# Antibody recognition of an Hpt domain-containing protein

The target is an Hpt domain-containing protein from Aureimonas ureilytica. Its binding site is helical, with a largely hydrophobic middle bordered by charged residues.

Target sequence: MKMSSCSQDLPVFDRTILLTNCGGDETLVGEIEGLLLAQLSVARRSLREVAPDERMGIAHALKGTARSCGALRLGDLAARLEGEPEAEENVASVTEAILSLEETLRADLACVTGAG

Starting antibody Fv: VH: QVQLPESGPRLVKPSETLSLTCSVSGESISSSEYIWTWIRQHPGKGLEWIGNIYDGDITNYSPSLKTRLTISIDTSKNQFYLRLNSATAADTAVYYCARISLALPVSSNDDEDQHVWGQGTTVTVSS VL: DIVMTQSPLSLPVTPGEPASISCRSSQSYYFGNFKIQNDWYLQKPGQSPQLLIYLASNRASGVPDRFSGSGSGTYFTLKISRVEAEDVGVYYCMQSRVRSVTFGQGTKVEIK

A model of the two together, with the target as the first chain:
């Protein structure tokens, strides 16, 4: 059955948003993808280790960074974590979204360096 | 305190592989806030970036060295490595490893977290 | 790729005088909270490079306040308000990016 109320099925990564925000510059896209990968790894580890009141700051930064890079699913989940930082299911959801985004970015970054 | 001593053979014969190890002490090399970097300096010349590795396996290489260069990491030994194949006299240099901070918006470090360099090791490529 | 050009390449100074070194990059990138870094190093004779300035304007730990950095975009400046004899050496600007690190050619500062 294809009936879904899936307005919350945001894309893991909308590359068009990132490219547009980089002014069409593919070199800058690659640099930002690299920085985002590093940011995601730090955020994933930090969310496991910090108290809930510190999660809010991490979630706030992730929300803005994710949305500007076209990572709309992570941006939405980070917004939920920011609003309910004590909910462990929100940490789990953000962590899963981070892992999915990392996989997607690694694939895109490899293609960017290979596109002549 | 974080330290990054370089080690490896000081003399390499032409056509052989130049191999260096950077041993990281004082912190875990698996941190993603840093790029683990090789830099060299030819006699009487300026600093030249060779390449880096971050996030455990993402490598970037200087275009002039890319076809001969491998950088790798072993987190269990807390080390990262440089291999430069087919060495020539032009590869004679002081080689540095370095930890370069990315200054990420979400960071486990404060804004005083700074780049750290090794002391350098001289490698001579000669018959 | 990115080219960084320092000026001047040689800078003879008298102790007590100010000094200024500039660095220009061929590209400038800004994106959200991510910044392309510009750093300054001093390599004293026989030593490894020492970090002086990071993120264009922050002094590294232990660096005297006579050193200051400024700039944005493609143009960056290091200033020494009063050169001391111990400040001799070669100064390098460096831009650190995730996918590359680029150095300027170096500026040799020496006592005239």
């Amino acid at each position: 059955m294809k009936m879904s109320s899936c307005s919350q099925d945001l894309p893991v990564f909308d590359r068009t948003i990132l490219l547009t925000n980089c002014g069409g510059d593919e070199t800058l896209v690659g640099e930002i993808e690299g920085l985002l990968l590093a940011q995601l790894s730090v955020a994933r580890r930090s969310l496991r280790e910090v108290a809930p009141d510190e999660r809010m700051g991490i979630a706030h930064a992730l929300k803005g960074t994710a949305r500007s890079c076209g990572a709309l699913r992570l941006g939405d989940l980070a917004a939920r974590l920011e609003g309910e930082p004590e909910a462990e299911e929100n940490v789990a959801s953000v962590t899963e979204a981070i892992l999915s985004l990392e996989e997607t970015l690694r694939a895109d970054l490899a293609c960017v360096t290979g596109a002549g | 305190q974080v330290q990054l001593p370089e080690s490896g053979p000081r003399l390499v014969k032409p056509s052989e592989t130049l191999s260096l190890t950077c041993s990281v002490s004082g912190e875990s090399i698996s941190s993603s806030e840093y790029i683990w970097t090789w830099i060299r300096q030819h006699p009487g010349k300026g600093l030249e970036w060779i390449g880096n590795i971050y996030d455990g396996d993402i490598t970037n290489y200087s275009p002039s060295l890319k076809t001969r260069l491998t950088i790798s990491i072993d987190t269990s030994k807390n080390q990262f490595y440089l291999r430069l194949n087919s060495a020539t006299a032009a590869d004679t240099a002081v080689y540095y490893c370095a930890r370069i901070s990315l200054a990420l918006p979400v960071s486990s470090n404060d804004d005083e977290d700074q780049h750290v360099w090794g002391q350098g090791t001289t490698v001579t490529v000669s018959s | 790729d990115i080219v960084m050009t320092q000026s001047p390449l040689s800078l003879p100074v008298t102790p007590g005088e100010p000094a200024s070194i500039s660095c220009r990059s061929s590209q400038s990138y800004y994106f959200g909270n991510f910044k392309i870094q510009n750093d300054w190093y001093l390599q004293k004779p026989g030593q490894s490079p020492q970090l002086l300035i990071y993120l264009a304007s922050n002094r590294a730990s232990g660096v005297p306040d006579r050193f200051s950095g400024s700039g944005s975009g493609t143009y960056f400046t290091l200033k020494i308000s009063r050169v001391e004899a111990e400040d001799v050496g070669v100064y390098y600007c460096m831009q650190s990016r995730v996918r590359s690190v680029t150095f300027g050619q170096g500026t040799k500062v020496e006592i005239k």

Binder residues are marked HC (heavy chain) or LC (light chain), and unmarked residues are the target's. Numbering is sequential along each chain. Every structure and effect described here comes from computational prediction, not measurement.

## Round 1: HC S107L

HC S107, in CDR-H3, grazes V42. With leucine here, the binder is predicted to grip the target far less well. No reliable pose emerges, so contacts cannot explain the loss.

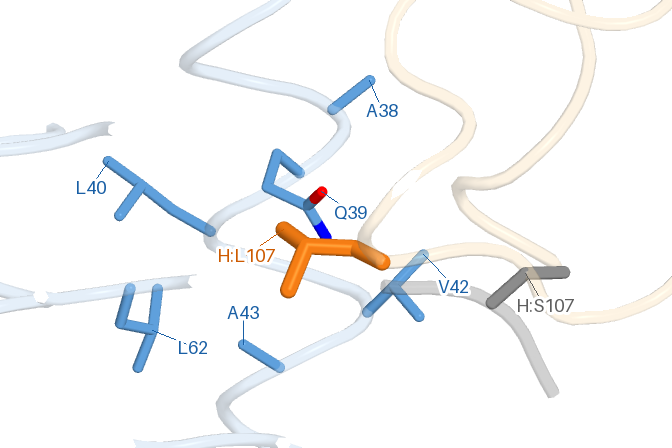
HC S107L is overlaid on the earlier pose near Q39 and V42, with the old side chain gray, the new one orange and target residues blue. The close-ups each come from a single predicted structure, whose polar contacts are dashed; the text follows the consensus of the predictions, so the two can differ.

## Round 2: HC D55G, I58V and V106I

In CDR-H2, HC D55 forms a salt bridge with R106, and HC I58 brushes L37 and L109. HC V106 lies against Q39 and the target's I58, with a backbone hydrogen bond to Q39. After all three replacements, predicted binding worsens sharply.

The pose shifts, the salt bridge and that hydrogen bond disappear, and HC V58 makes no lasting contact. Losing the charge pair plausibly matters, but the three effects cannot be separated.

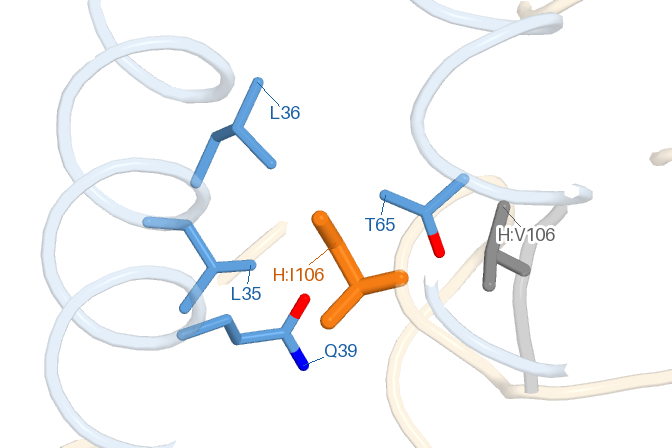
HC V106I is shown near L35, L36, Q39 and T65, with the old binder overlaid on the new pose.

## Round 3: LC F34V

LC F34, in CDR-L1, rests on L35, Q39 and T65. Versus the working design, the valine variant is predicted to be a much weaker binder. Its pose is uncertain, but valine may be too short to span the surface the ring covers.

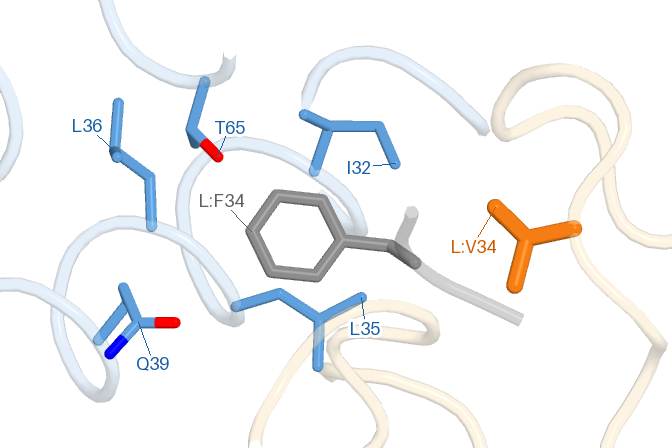
LC F34V is overlaid on the earlier pose beside L35, Q39 and T65.

## Round 4: HC Y54F, HC D57R and LC V98F

HC Y54 touches G34, while HC D57 has no stable partner. LC V98, in CDR-L3, contacts G34 and L35, and its backbone hydrogen-bonds to E31. If the binder takes on all three replacements, its predicted engagement is enhanced, and this variant becomes the working design.

HC F54 settles on L37 and A38. LC F98 keeps the backbone bond and reaches L109, while HC E33 gains a salt bridge with R45. Broader hydrophobic packing may outweigh placing HC R57 beside the like-charged R106, though no single replacement can be credited.

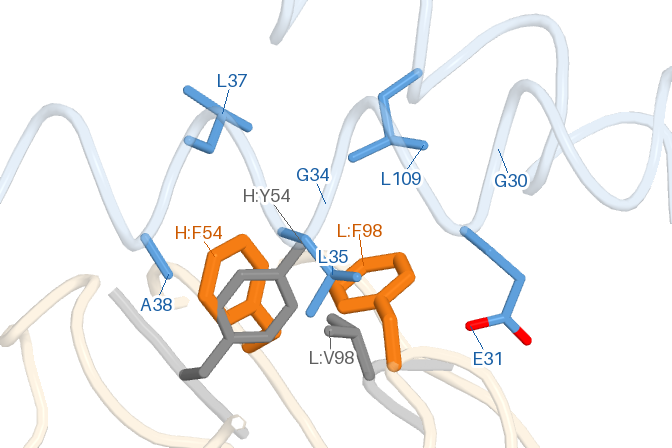
LC V98F and HC Y54F are shown with E31, G34, L37, A38 and L109.

## Round 5: HC S32Q

HC S32, in CDR-H1, now sits lightly against L37, A38, S41 and R106. With glutamine, the binder is expected to bind about as tightly. The new side chain hydrogen-bonds to S41, perhaps merely trading a bond with water for one with protein. Serine stays.

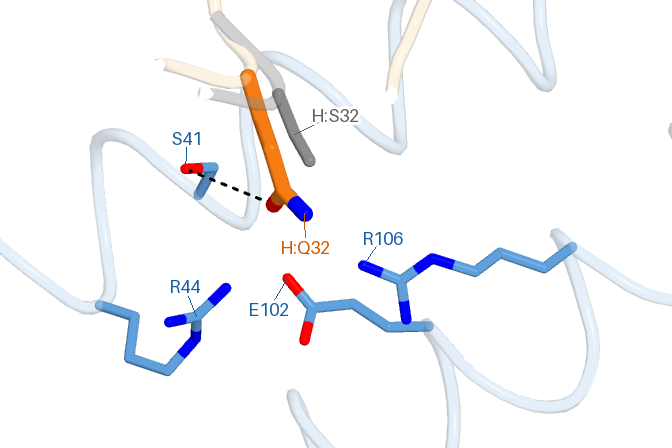
HC S32Q is shown near S41 and R106.

## Round 6: LC F31Y

LC F31 nestles among L18, N21, C22, I32, S68 and C69. According to the prediction, the tyrosine variant binds about as well as the working design. It adds hydrogen bonds to N21 and the S68 backbone but loses C69. The bonds may only repay the cost of burying a hydroxyl, and phenylalanine stays.

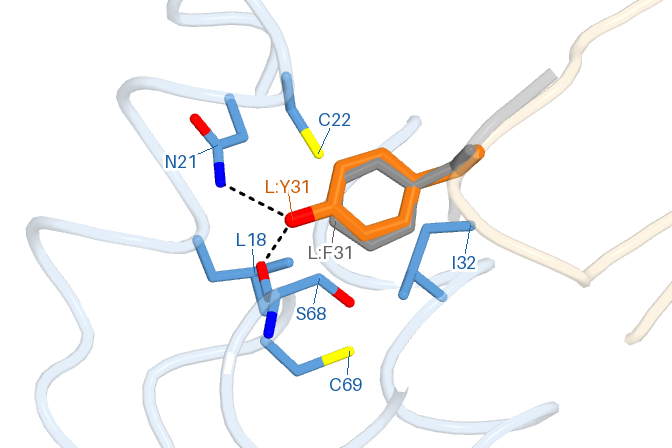
LC F31Y is shown among L18, N21, C22, I32, S68 and C69.

## Round 7: LC Y29F

LC Y29, in CDR-L1, leans on L28. With phenylalanine, the binder is predicted to grip the target better, and the replacement is kept. The ring now reaches I32 and L35 as well as L28. Shedding the hydroxyl probably lets it sit more closely against this aliphatic patch.

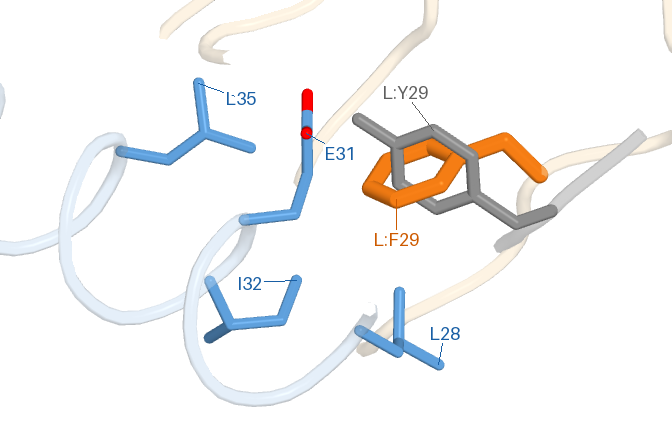
LC Y29F is shown with L28, E31, I32 and L35.

## Round 8: LC F98K

LC F98 covers E31, G34, L35 and L109, with its backbone bonded to E31. With lysine, predicted binding falls steeply. Contacts with G34 and L35 survive, but the backbone bond and L109 contact do not. Although LC R97 gains a salt bridge with E31, a flexible, charged chain seems a poor substitute for the ring.

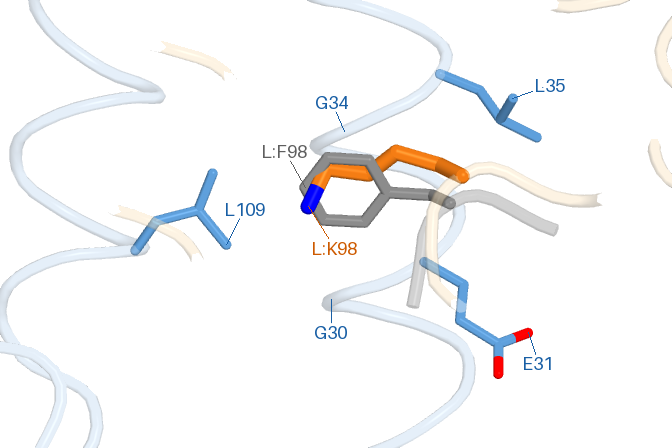
LC F98K is shown with E31, G34, L35 and L109.

## Round 9: HC S31N

HC S31, in CDR-H1, has no consistent contact with the target. The asparagine variant is predicted to be about as good a binder as the working design. It only skims S41, probably too lightly to matter, and is not adopted.

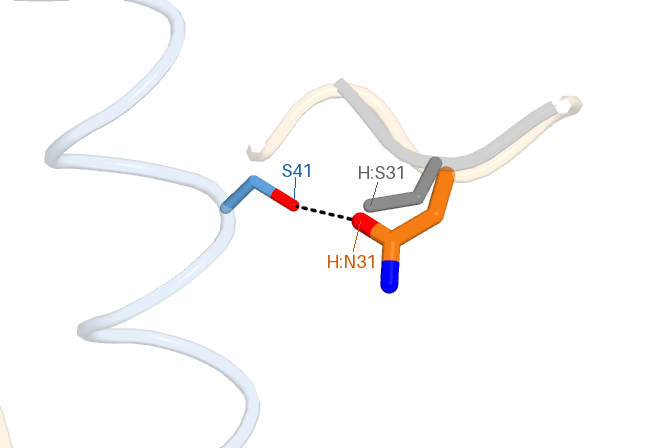
HC S31N is shown near S41.

## Round 10: HC P105S

HC P105, in CDR-H3, makes glancing contact with Q39 and T65. If the binder takes on serine, its modelled engagement improves, and this becomes the working design.

Serine itself only grazes Q39, but its neighbours rearrange. HC A103 takes over A38 and Q39 from HC L104, and HC V106 gains V42 while losing its backbone bond to Q39. Removing proline's constraint may let the loop seat better.

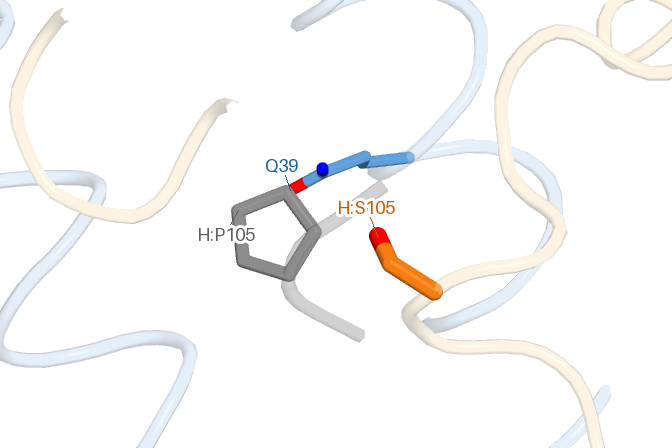
HC P105S is shown beside Q39, with the old binder overlaid on the new pose.

## Round 11: HC F54L

HC F54 lies across L37 and A38. With leucine, the binder is expected to bind less tightly. Leucine finds no lasting contact, and HC S32 loses a hydrogen bond to R106. Hydrophobicity alone seems insufficient without the ring's reach.

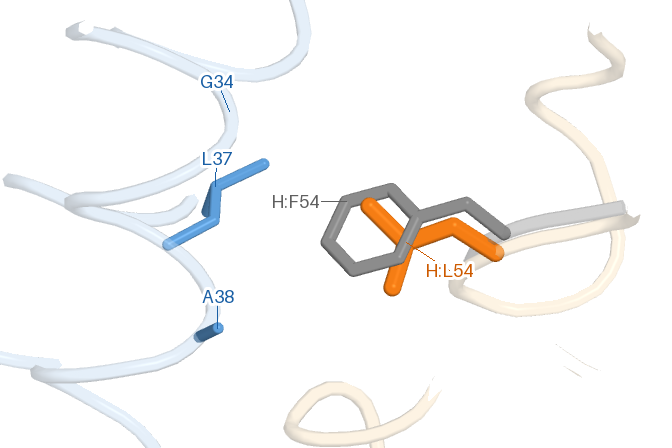
HC F54L is shown with G34, L37 and A38.

## Round 12: LC F98Y

LC F98 still spans E31, G34, L35 and L109. According to the prediction, the tyrosine variant binds far worse than the working design. The ring gains G30 but loses L35, and the backbone bond to E31 breaks. Accommodating the hydroxyl may displace the residue. Like lysine, tyrosine forfeits a bond that both valine and phenylalanine support.

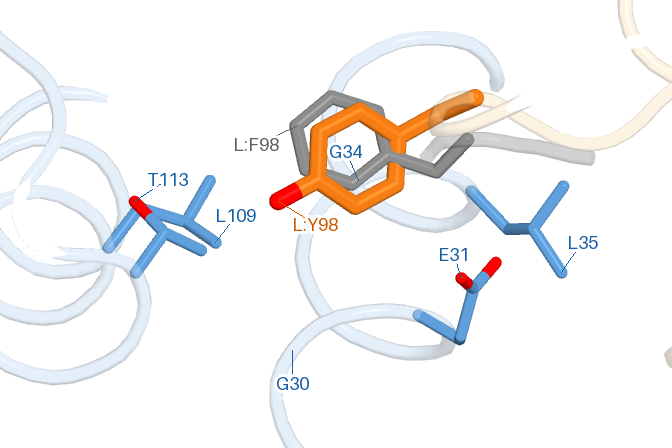
LC F98Y is shown with G30, E31, G34, L35 and L109.

## Round 13: LC R99D

LC R99, in CDR-L3, rests against E31 and hydrogen-bonds to it through the backbone. With aspartate, the predicted grip is much poorer. The residue loses steady contact, and neighbouring LC F98 also loses its bond to E31. Repulsion between the carboxylates probably pushes the loop away.

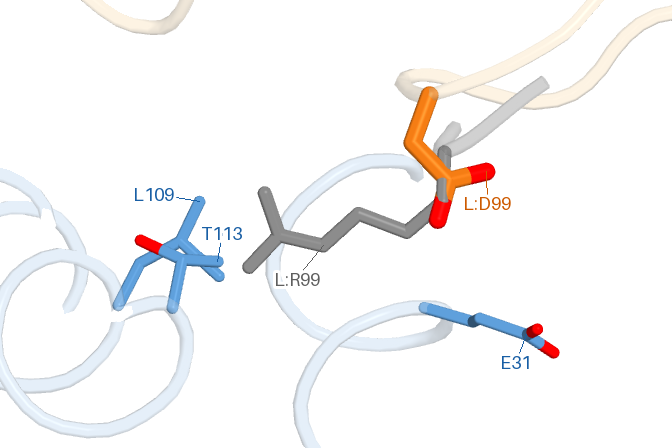
LC R99D is shown with E31, L109 and T113.

## Round 14: LC F31Y

The replacement from round 6 returns in a design now carrying LC F29 and HC S105, with LC F31 in the same pocket. This time predicted binding worsens. Tyrosine again bonds to N21 and the S68 backbone and gives up C69, so its contacts do not explain the different outcome. In neither setting do the added bonds bring a gain.

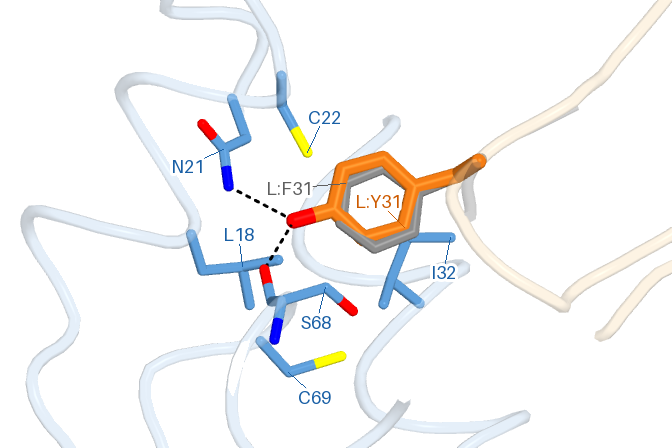
LC F31Y is shown with L18, N21, C22, I32, S68 and C69.

## Round 15: HC E33Q

HC E33, in CDR-H1, contacts A38 and V42 and forms a salt bridge with R45. Versus the working design, the glutamine variant is predicted to be a far weaker binder. It keeps V42 and hydrogen-bonds to R45, but both it and HC A103 lose A38. The charge appears important here, even though HC E112 picks up a salt bridge with R45.

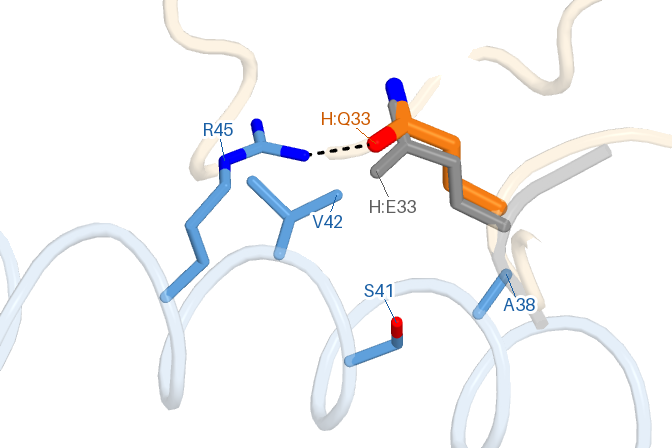
HC E33Q is shown with A38, S41, V42 and R45.

## Round 16: LC F34H

LC F34 now touches I32, L35, L36, Q39, T65 and C69. If the binder takes on histidine, its predicted engagement is severely impaired. The new ring holds no steady contact and is probably too small and polar for this largely hydrophobic surface.

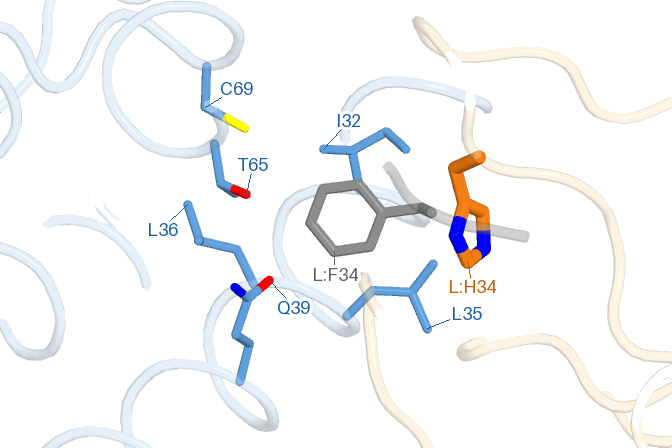
LC F34H is shown with I32, L35, L36, Q39, T65 and C69.

## The final design

The best design comes from round 10 and carries HC Y54F, D57R and P105S with LC Y29F and V98F. Its interface is modelled with confidence, and it is predicted to bind far better than the starting antibody.

Final sequence: VH: QVQLPESGPRLVKPSETLSLTCSVSGESISSSEYIWTWIRQHPGKGLEWIGNIFDGRITNYSPSLKTRLTISIDTSKNQFYLRLNSATAADTAVYYCARISLALSVSSNDDEDQHVWGQGTTVTVSS VL: DIVMTQSPLSLPVTPGEPASISCRSSQSFYFGNFKIQNDWYLQKPGQSPQLLIYLASNRASGVPDRFSGSGSGTYFTLKISRVEAEDVGVYYCMQSRFRSVTFGQGTKVEIK

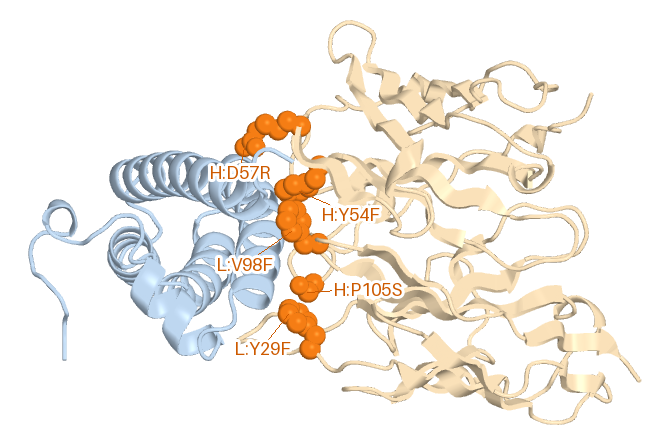
The final complex shows the target in pale blue, the binder in pale orange and the side chains that differ from the start as orange spheres.

## What this target wants

The predictions favor phenylalanines over the hydrophobic middle of the site. LC F29, F31 and F34 cluster around I32, LC F98 spans G34, L35 and L109, and HC F54 covers L37 and A38. At the margins, they favor acidic side chains facing arginines: HC E33 at R45 and, less certainly, HC D55 at R106. The LC F98 and R99 backbones should stay bonded to E31, and serine is preferred to proline at HC 105.

They disfavor smaller or more polar substitutes for these rings, an acid at LC 99 and leucine at HC 107. Added hydrogen bonds at HC 32 or LC 31 bring no predicted benefit.